# Side-chain swaps in a nanobody against a DUF1801 protein

The nanobody covered a patch of strands and adjoining loops on a DUF1801 domain-containing protein from a Microbacteriaceae bacterium. Aromatic and leucine side chains made up one part of this surface, and polar and charged residues the other. Every structure and binding outcome described here came from computation, not from experiment.

Target sequence: MRKLERDEAELYFDLIPKSQAEVLLDLRARLVKLAKAEEDLIISYQLPTIRVEGKNFLAFAAWKDFYSIYLLSGRLGEFIADELTQGDLDKSTLRFAWNERVTDKTLKLLIKAKKEELAAKAR

Starting nanobody: QVQLVESGGGLVQAGDSLRLSCAASGRTSSIQVMAWFRQAPGKEREFVAAILRIDGSTYYADSVRGRFTISKDNAKNTVNLRMNSLKSEDTAIYYCAATNPPLVDDDDFEDIIDYWGQGTQVTVSS

Folding the sequences together gives this model.
Amino acid sequence: MRKLERDEAELYFDLIPKSQAEVLLDLRARLVKLAKAEEDLIISYQLPTIRVEGKNFLAFAAWKDFYSIYLLSGRLGEFIADELTQGDLDKSTLRFAWNERVTDKTLKLLIKAKKEELAAKAR
Amino acid sequence: QVQLVESGGGLVQAGDSLRLSCAASGRTSSIQVMAWFRQAPGKEREFVAAILRIDGSTYYADSVRGRFTISKDNAKNTVNLRMNSLKSEDTAIYYCAATNPPLVDDDDFEDIIDYWGQGTQVTVSS
């Protein structure tokens, strides 16, 4: 799968409960601003994804009992585990209960680590 | 949290078939993609095939499409790779791989893999 049409990308948020959509749309807006990401929502296999400099950067999803942020790197979780102050980290997946709002401090940590990883690979 | 153990490797002749299996144990309910990668001597590890948990969709590298088949057995938490019409170019260590995101990325899929097996050797002689 590549980039979905804009109408198809917006459908993801229409198909989940309104309260979950509000959490994830807030998360999306904060990620776009903090990472200076493209505003286009790219869904790879129905997964909302933030892109930076033409690369998949972070993805996220709603599940019944939690939402997830995906680092899209199996090694990256190990580098940030000691600095994380919220969420349930499993390798490259960070999970939050629906009532646990991910903080800007946490988002900045994820963004910084991800940008450093991508910069290292480009060299 | 998740352990992957490959089996079924060995020495075969070109044109033969071989079946690899990967048994997953531990916290396997969080895994959304299982895959096979391979690494030939002196080369980088490369994607071979993947299967998604949610709908059973399969994906193949061009070099193996039509010859290899990935399948899963949810009851045993195993994924299999049936390799037909083997060529000497298929000689490699084959790695089982698994990841939590329900995502198969065309470009950097190896980067999103959460769990790797130890690998099993497949050698195809002329």
């Amino acid at each position: 799968m590549r980039k979905l049409e804009r109408d198809e990308a917006e459908l993801y948020f229409d198909l989940i409960p309104k309260s979950q959509a509000e959490v994830l749309l807030d998360l999306r807006a904060r990620l776009v601003k903090l990472a200076k990401a493209e505003e286009d929502l790219i869904i790879s296999y129905q997964l909302p994804t933030i892109r930076v400099e033409g690369k998949n950067f972070l993805a996220f999803a709603a599940w019944k009992d939690f939402y997830s942020i995906y680092l899209l790197s199996g090694r990256l979780g190990e580098f940030i585990a000691d600095e994380l102050t919220q969420g349930d980290l499993d390798k490259s997946t960070l999970r939050f209960a629906w009532n646990e709002r991910v903080t800007d401090k946490t988002l900045k940590l994820l963004i910084k680590a991800k940008k450093e990883e991508l910069a290292a690979k480009a060299r | 949290q998740v352990q992957l153990v490959e089996s079924g490797g060995g020495l075969v002749q070109a044109g033969d078939s071989l079946r690899l299996s990967c048994a997953a144990s531990g916290r396997t309910s969080s895994i959304q993609v299982m895959a096979w990668f391979r690494q030939a001597p002196g080369k980088e590890r490369e994607f071979v095939a993947a299967i998604l948990r949610i709908d059973g969709s399969t994906y193949y590298a061009d070099s193996v499409r039509g010859r290899f088949t990935i399948s899963k057995d949810n009851a045993k938490n195993t994924v299999n790779l049936r390799m037909n019409s083997l060529k000497s170019e298929d000689t490699a260590i084959y790695y089982c791989a698994a990841t939590n995101p329900p995502l198969v990325d065309d470009d950097d899929f190896e980067d999103i893999i959460d769990y790797w097996g130890q690998g099993t050797q497949v050698t195809v002689s002329s």

Numbering was sequential along each chain. In the starting model, CDR3 supplied most of the interface. Binder residues P101, P102, L103 and I112 lay against the hydrophobic group of target L47, W63, Y70 and L72, while binder N100, D114 and Y115 met the target stretch from D90 to S92. Binder D111 reached target G74 and K121. Each candidate was built from, and compared with, the best design up to that point, called the parent sequence.

## L103N and D114I

With the CDR3 swaps L103N and D114I adopted, the binder was predicted to bind far more loosely. Binder L103 had rested against target L47, and binder D114 had lain along K91 and hydrogen-bonded to S92. The candidate could not be placed reliably on the target. Putting a polar group at a hydrophobic contact and removing a hydrogen-bonding side chain were both plausible costs. The parent sequence stayed.

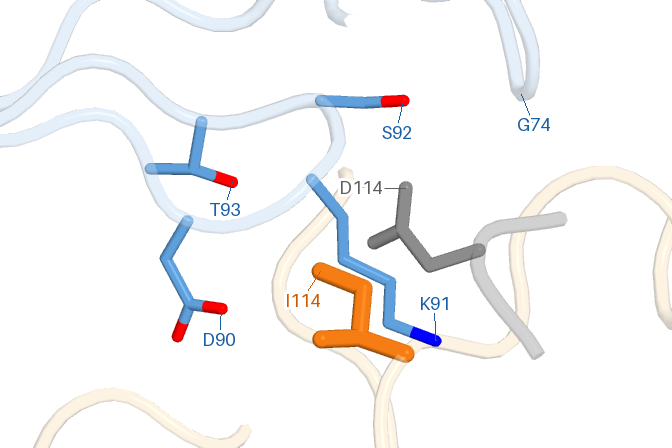
D114I near target D90, K91, S92 and T93, with the old side chain in gray, the new one in orange and target residues in blue. Here and below, any dashes link polar atoms that lie close in one sampled model; the text goes by what most predictions agree on, which may be fewer bonds.

## V104I

V104I, in CDR3, was about neutral for predicted binding. The valine had no consistent partner, whereas the isoleucine touched target Y45 and made a backbone hydrogen bond to S44. Binder Y59 also met Y45. These added contacts brought no clear benefit, and the swap was not kept.

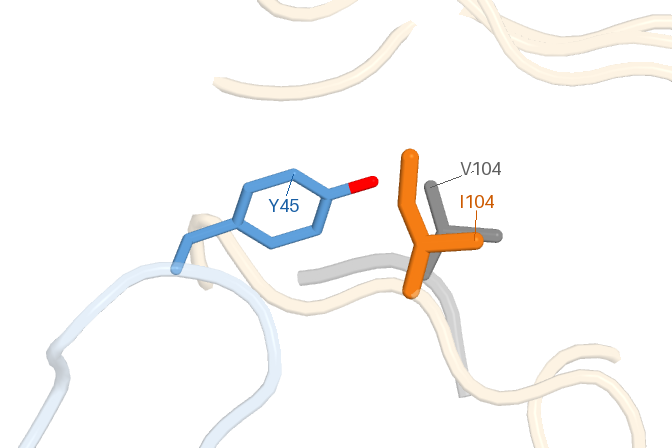
V104I beside target Y45.

## S30D and I112S

In this model, S30D with I112S appeared to leave the binder much worse at binding the target. Binder S30, in CDR1, had only grazed target D90 and R95, while I112, in CDR3, had leaned on L72. No dependable complex emerged. A small, polar serine would cover that leucine poorly, though the pairing left the cause open. Both swaps were dropped.

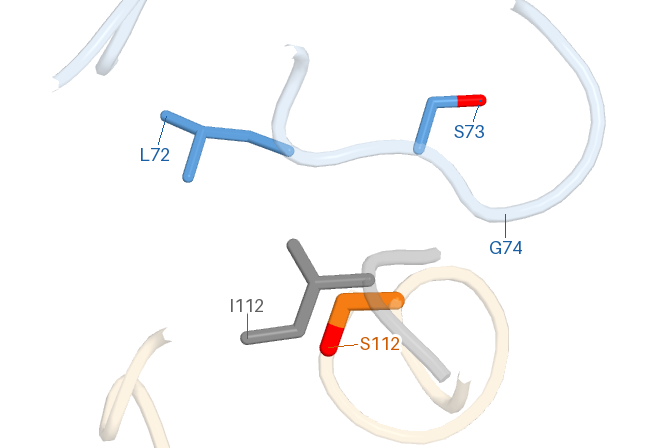
I112S near target L72, S73 and G74.

## P101R and Y115L

The P101R, Y115L candidate was predicted to engage the target far less strongly than the parent sequence did. In CDR3, P101 had sat against target Y70, and Y115 had hydrogen-bonded to D90 while lying along K91. The new binding position was uncertain. Arginine gave up proline's compact, rigid ring and leucine gave up tyrosine's ring and hydroxyl, so either could have been responsible. Neither was retained.

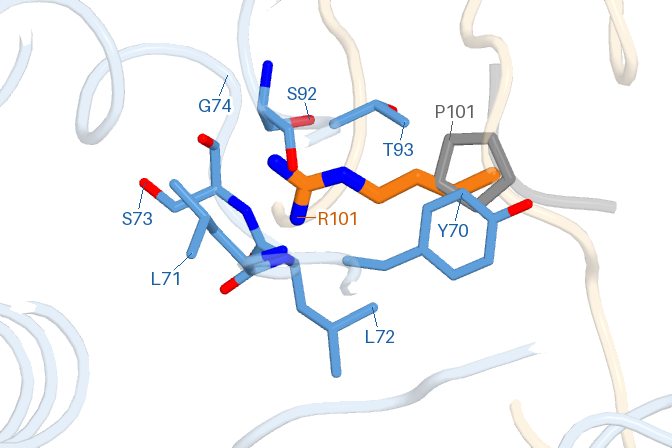
P101R, with the variant laid onto the parent's pose, near target Y70, L72, S92 and T93.

## L52Y

Once L52Y was introduced in CDR2, the modelled binder held the target much more loosely. The leucine had made no lasting target contact, yet the tyrosine candidate had no trustworthy placement. The contacts did not explain this result, and the parent sequence stood.

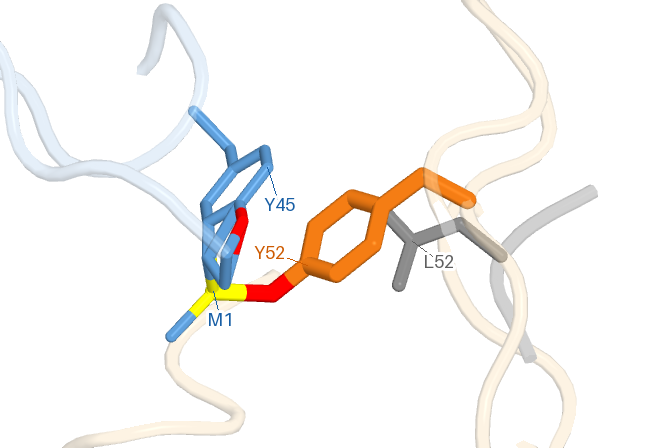
L52Y near target M1 and Y45.

## S30D and L52K

S30D with L52K was roughly neutral for computed binding. Binder D30 formed a salt bridge with target R95 but also sat near the like charge of D90, which may have offset the attraction. Binder K52 merely brushed target Y45. Neither swap was kept, but the tolerance of D30 here made I112S the likelier cause of the earlier loss.

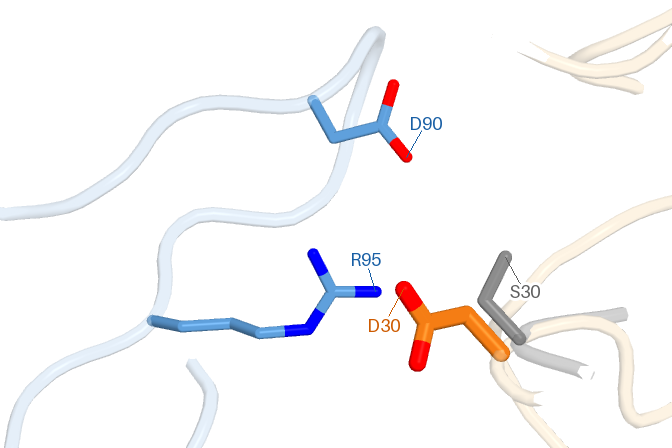
S30D beside target D90 and R95.

## D55I and I113L

In the model, D55I with I113L appeared to make the binder far worse at binding. Binder D55, in CDR2, had no regular target partner, and I113, in CDR3, had only skimmed G74. The candidate found no convincing position on the target, a result those sparse contacts could not account for. It was set aside.

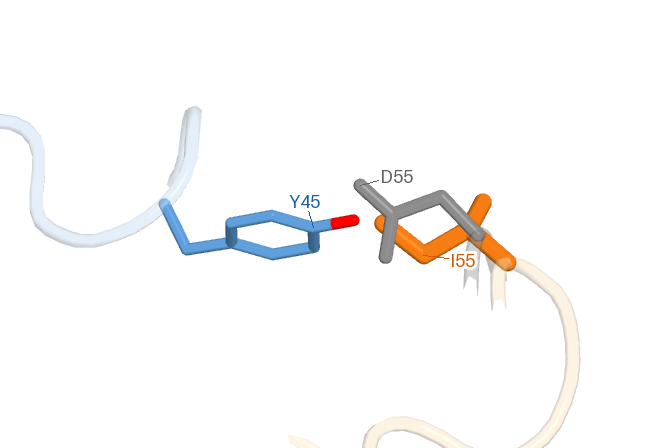
D55I near target Y45, with the variant laid onto the parent's pose.

## L52F and I54L

The L52F, I54L candidate was expected to engage the target about as strongly as the parent sequence did. Neither CDR2 position held a consistent target contact before or after. Since phenylalanine was tolerated here, ring size alone seemed a poor explanation for the L52Y result. The parent sequence was unchanged.

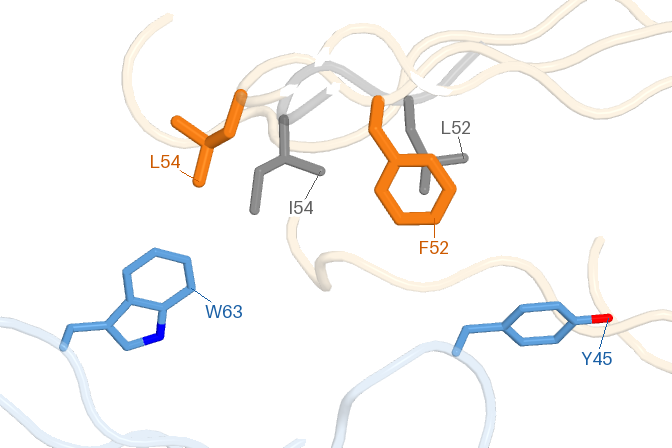
L52F and I54L near target Y45 and W63.

## D114E and Y115W

With D114E and Y115W in place, the binder was predicted to bind more tightly. Binder D114 had touched target K91 and hydrogen-bonded to S92. The glutamate stayed against K91, made a backbone hydrogen bond to it, and hydrogen-bonded to the backbone of S92 and T93 as well as to the T93 side chain. Its extra methylene probably brought the carboxylate within reach of these partners.

Binder W115 lost tyrosine's hydrogen bond to target D90 but lay across D90 and K91, and binder Y59 gained contact with Y45. The separate contributions of the swaps were unresolved, and the pair became the new parent sequence.

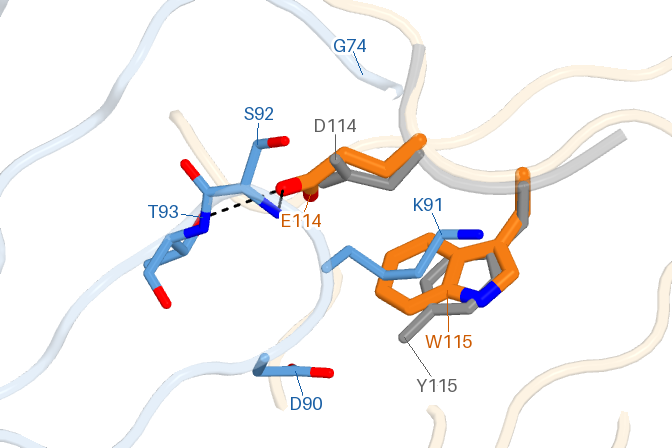
D114E and Y115W beside target D90, K91, S92 and T93.

## L103I

L103I was favorable for predicted binding. In the parent sequence, binder L103 had touched target S44, whereas the isoleucine nestled against Y45 and L47. Branching closer to the backbone apparently suited this hydrophobic corner. Elsewhere, binder R27 gained contact with target D90, and binder Y59 left Y45. The swap was carried forward.

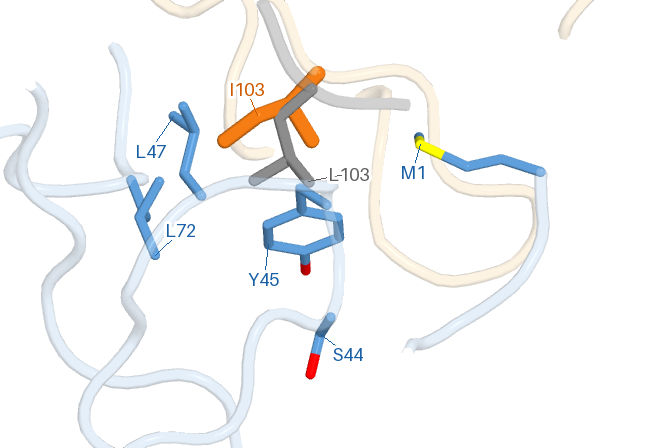
L103I among target S44, Y45, L47 and L72.

## I112M and E114T

In this model, I112M with E114T appeared to leave the binder much poorer at binding. Binder I112 had covered target L72, and E114 had bonded along the stretch from K91 to T93. The new complex was too uncertain to read. Threonine probably lacked glutamate's reach, and flexible methionine may have fitted L72 less well. Both were discarded.

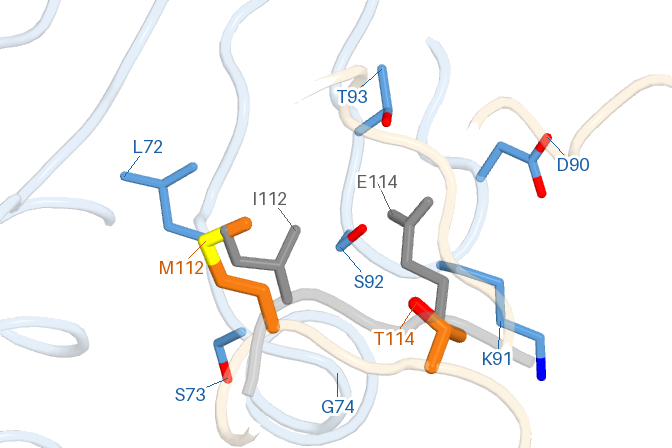
E114T and I112M near target L72, G74, K91, S92 and T93.

## I113P

The I113P candidate was computed to engage the target far less strongly than the parent sequence did. Binder I113 had made only glancing contact with target G74, and the proline version could not be positioned with confidence. Proline restricts the backbone and removes its amide hydrogen, so it may have distorted CDR3 between the contacting residues I112 and E114. The isoleucine stayed.

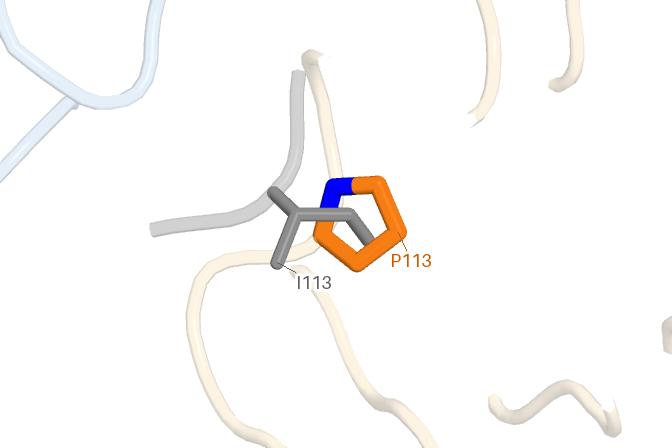
I113P, with no target residue close enough to be drawn.

## T28I

After the CDR1 swap T28I, the binder was predicted to bind about as before. Neither threonine nor isoleucine kept up contact with the target, so the added hydrophobic surface seemingly had nothing to cover. The swap was not adopted.

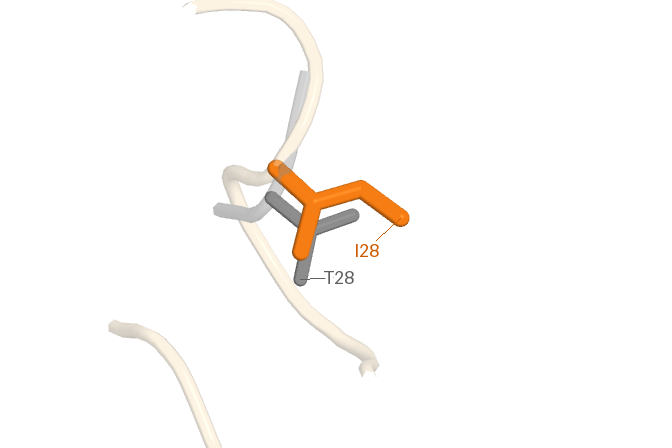
T28I, with no target residue near enough to be shown.

## N100H and W115Y

N100H with W115Y was favorable for modelled binding. Binder N100, in CDR3, had hydrogen-bonded to target D90 and R95 and touched T93. Histidine bonded to D90 and T93 instead and lay against both of them and Y70. Its polar, aromatic ring seemed well suited to the boundary between the hydrophobic and polar surfaces.

The return to tyrosine at binder position 115 restored the hydrogen bond to target D90 while keeping contact with D90 and K91. Binder R27 lost its contact with D90, and E114 lost its backbone hydrogen bond to K91. Neither swap was tested alone, and both entered the parent sequence.

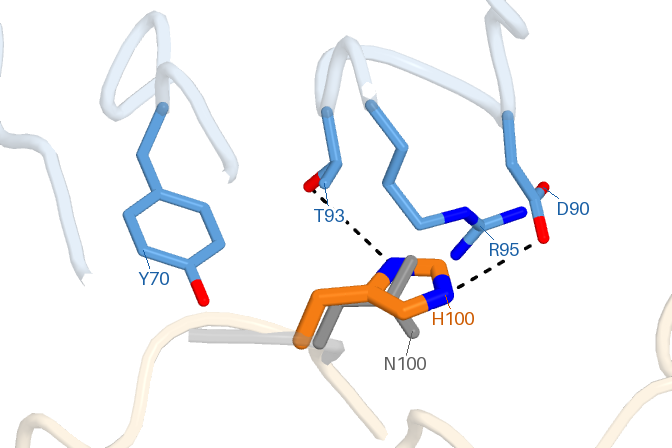
N100H among target Y70, D90, T93 and R95.

## D111S and E114S

In the model, D111S with E114S appeared to make the binder much worse at binding. Binder S111 kept the backbone-to-backbone hydrogen bond with target G74 but lost aspartate's salt bridge to K121, on a helix. Binder S114 still touched K91, but bonded to the G74 backbone instead of S92 and T93. Binder P102 also lost contact with target Y70, and Y115 no longer lay against D90. Short, neutral serines apparently could not stand in for both carboxylates, and the candidate was dropped.

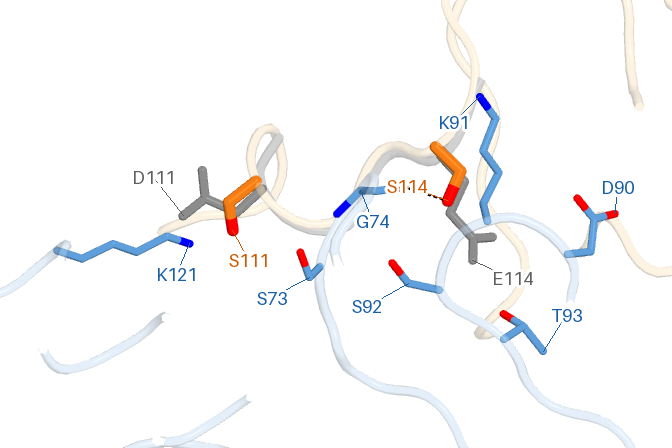
E114S and D111S near target G74, K91, S92, T93 and K121.

## P101H and I112W

The P101H, I112W candidate was predicted to engage the target far less strongly than the parent sequence did. Binder H101 kept proline's contact with target Y70, added L72 and S92, and hydrogen-bonded to T93 and the backbone of L72 and S73. Binder W112 retained isoleucine's contact with L72, bonded to its backbone and reached N56.

Meanwhile, binder H100 lost Y70, and binder R27 lost both a salt bridge with D88 and its closeness to the like-charged R95. The larger rings may have displaced their neighbors at a cost that outweighed the new contacts. Neither was kept.

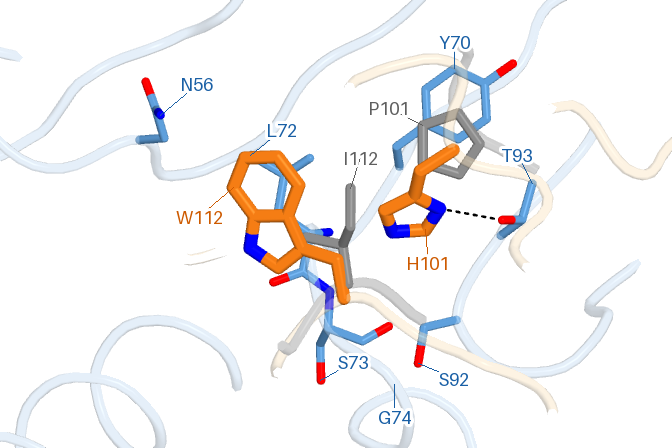
P101H and I112W near target N56, Y70, L72, S73, S92 and T93.

## D105P

With D105P adopted in CDR3, the binder was expected to bind much as before. The aspartate had just grazed target N56, the proline had no persistent partner, and binder V104 gained contact with Y45. This part of the loop seemed to tolerate proline without benefiting, so the parent sequence was retained.

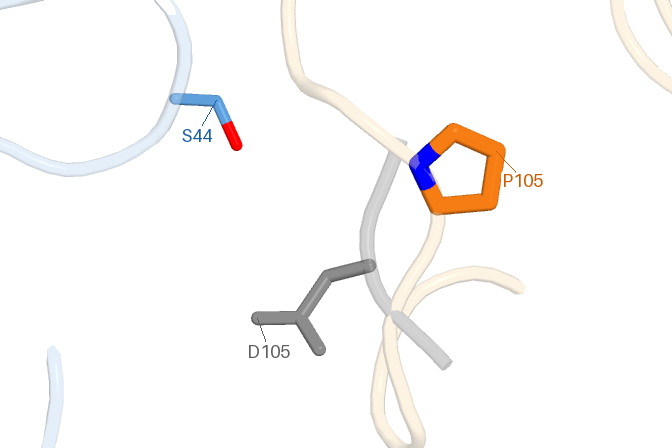
D105P near target S44.

## The final design

The best design carried N100H, L103I and D114E, with position 115 back at its original tyrosine. It was predicted to bind far better than the starting nanobody, and its interface was modelled with confidence.

Final nanobody: QVQLVESGGGLVQAGDSLRLSCAASGRTSSIQVMAWFRQAPGKEREFVAAILRIDGSTYYADSVRGRFTISKDNAKNTVNLRMNSLKSEDTAIYYCAATHPPIVDDDDFEDIIEYWGQGTQVTVSS

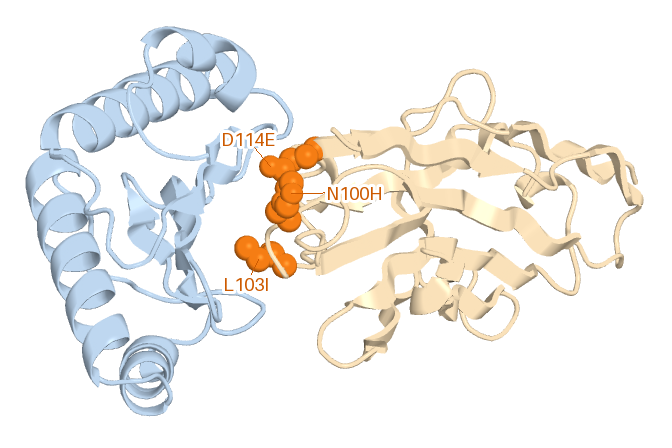
The whole final complex, with the target in pale blue, the binder in pale orange and side chains that differ from the start as orange spheres.

## What the predictions favored on this target

The predictions favored compact nonpolar CDR3 side chains over the hydrophobic patch: P101 against target Y70, P102 against L47, W63 and Y70, I103 against L47, and I112 against L72. L103I was the only gain isolated by a single swap. Outside CDR3, binder Q32 touched target W63, L52 touched Y45, and R27 paired with D88 despite sitting near R95.

On the polar side, the favored design had side chains that could reach and hydrogen-bond to their partners. Binder H100 bonded to target D90 and T93 while touching Y70, E114 extended to S92 and T93, and aromatic Y115 lay on K91 and bonded to D90. Binder D111 supplied a negative charge for target K121.

The predictions argued against L52Y and I113P. They also disfavored every candidate that replaced P101, I112 or I113, removed the carboxylate at 111 or 114, or made 103 polar, although most of that evidence came from paired swaps. Swaps at 28, 104 and 105 brought no clear gain, and extra contacts alone were no guarantee of better predicted binding.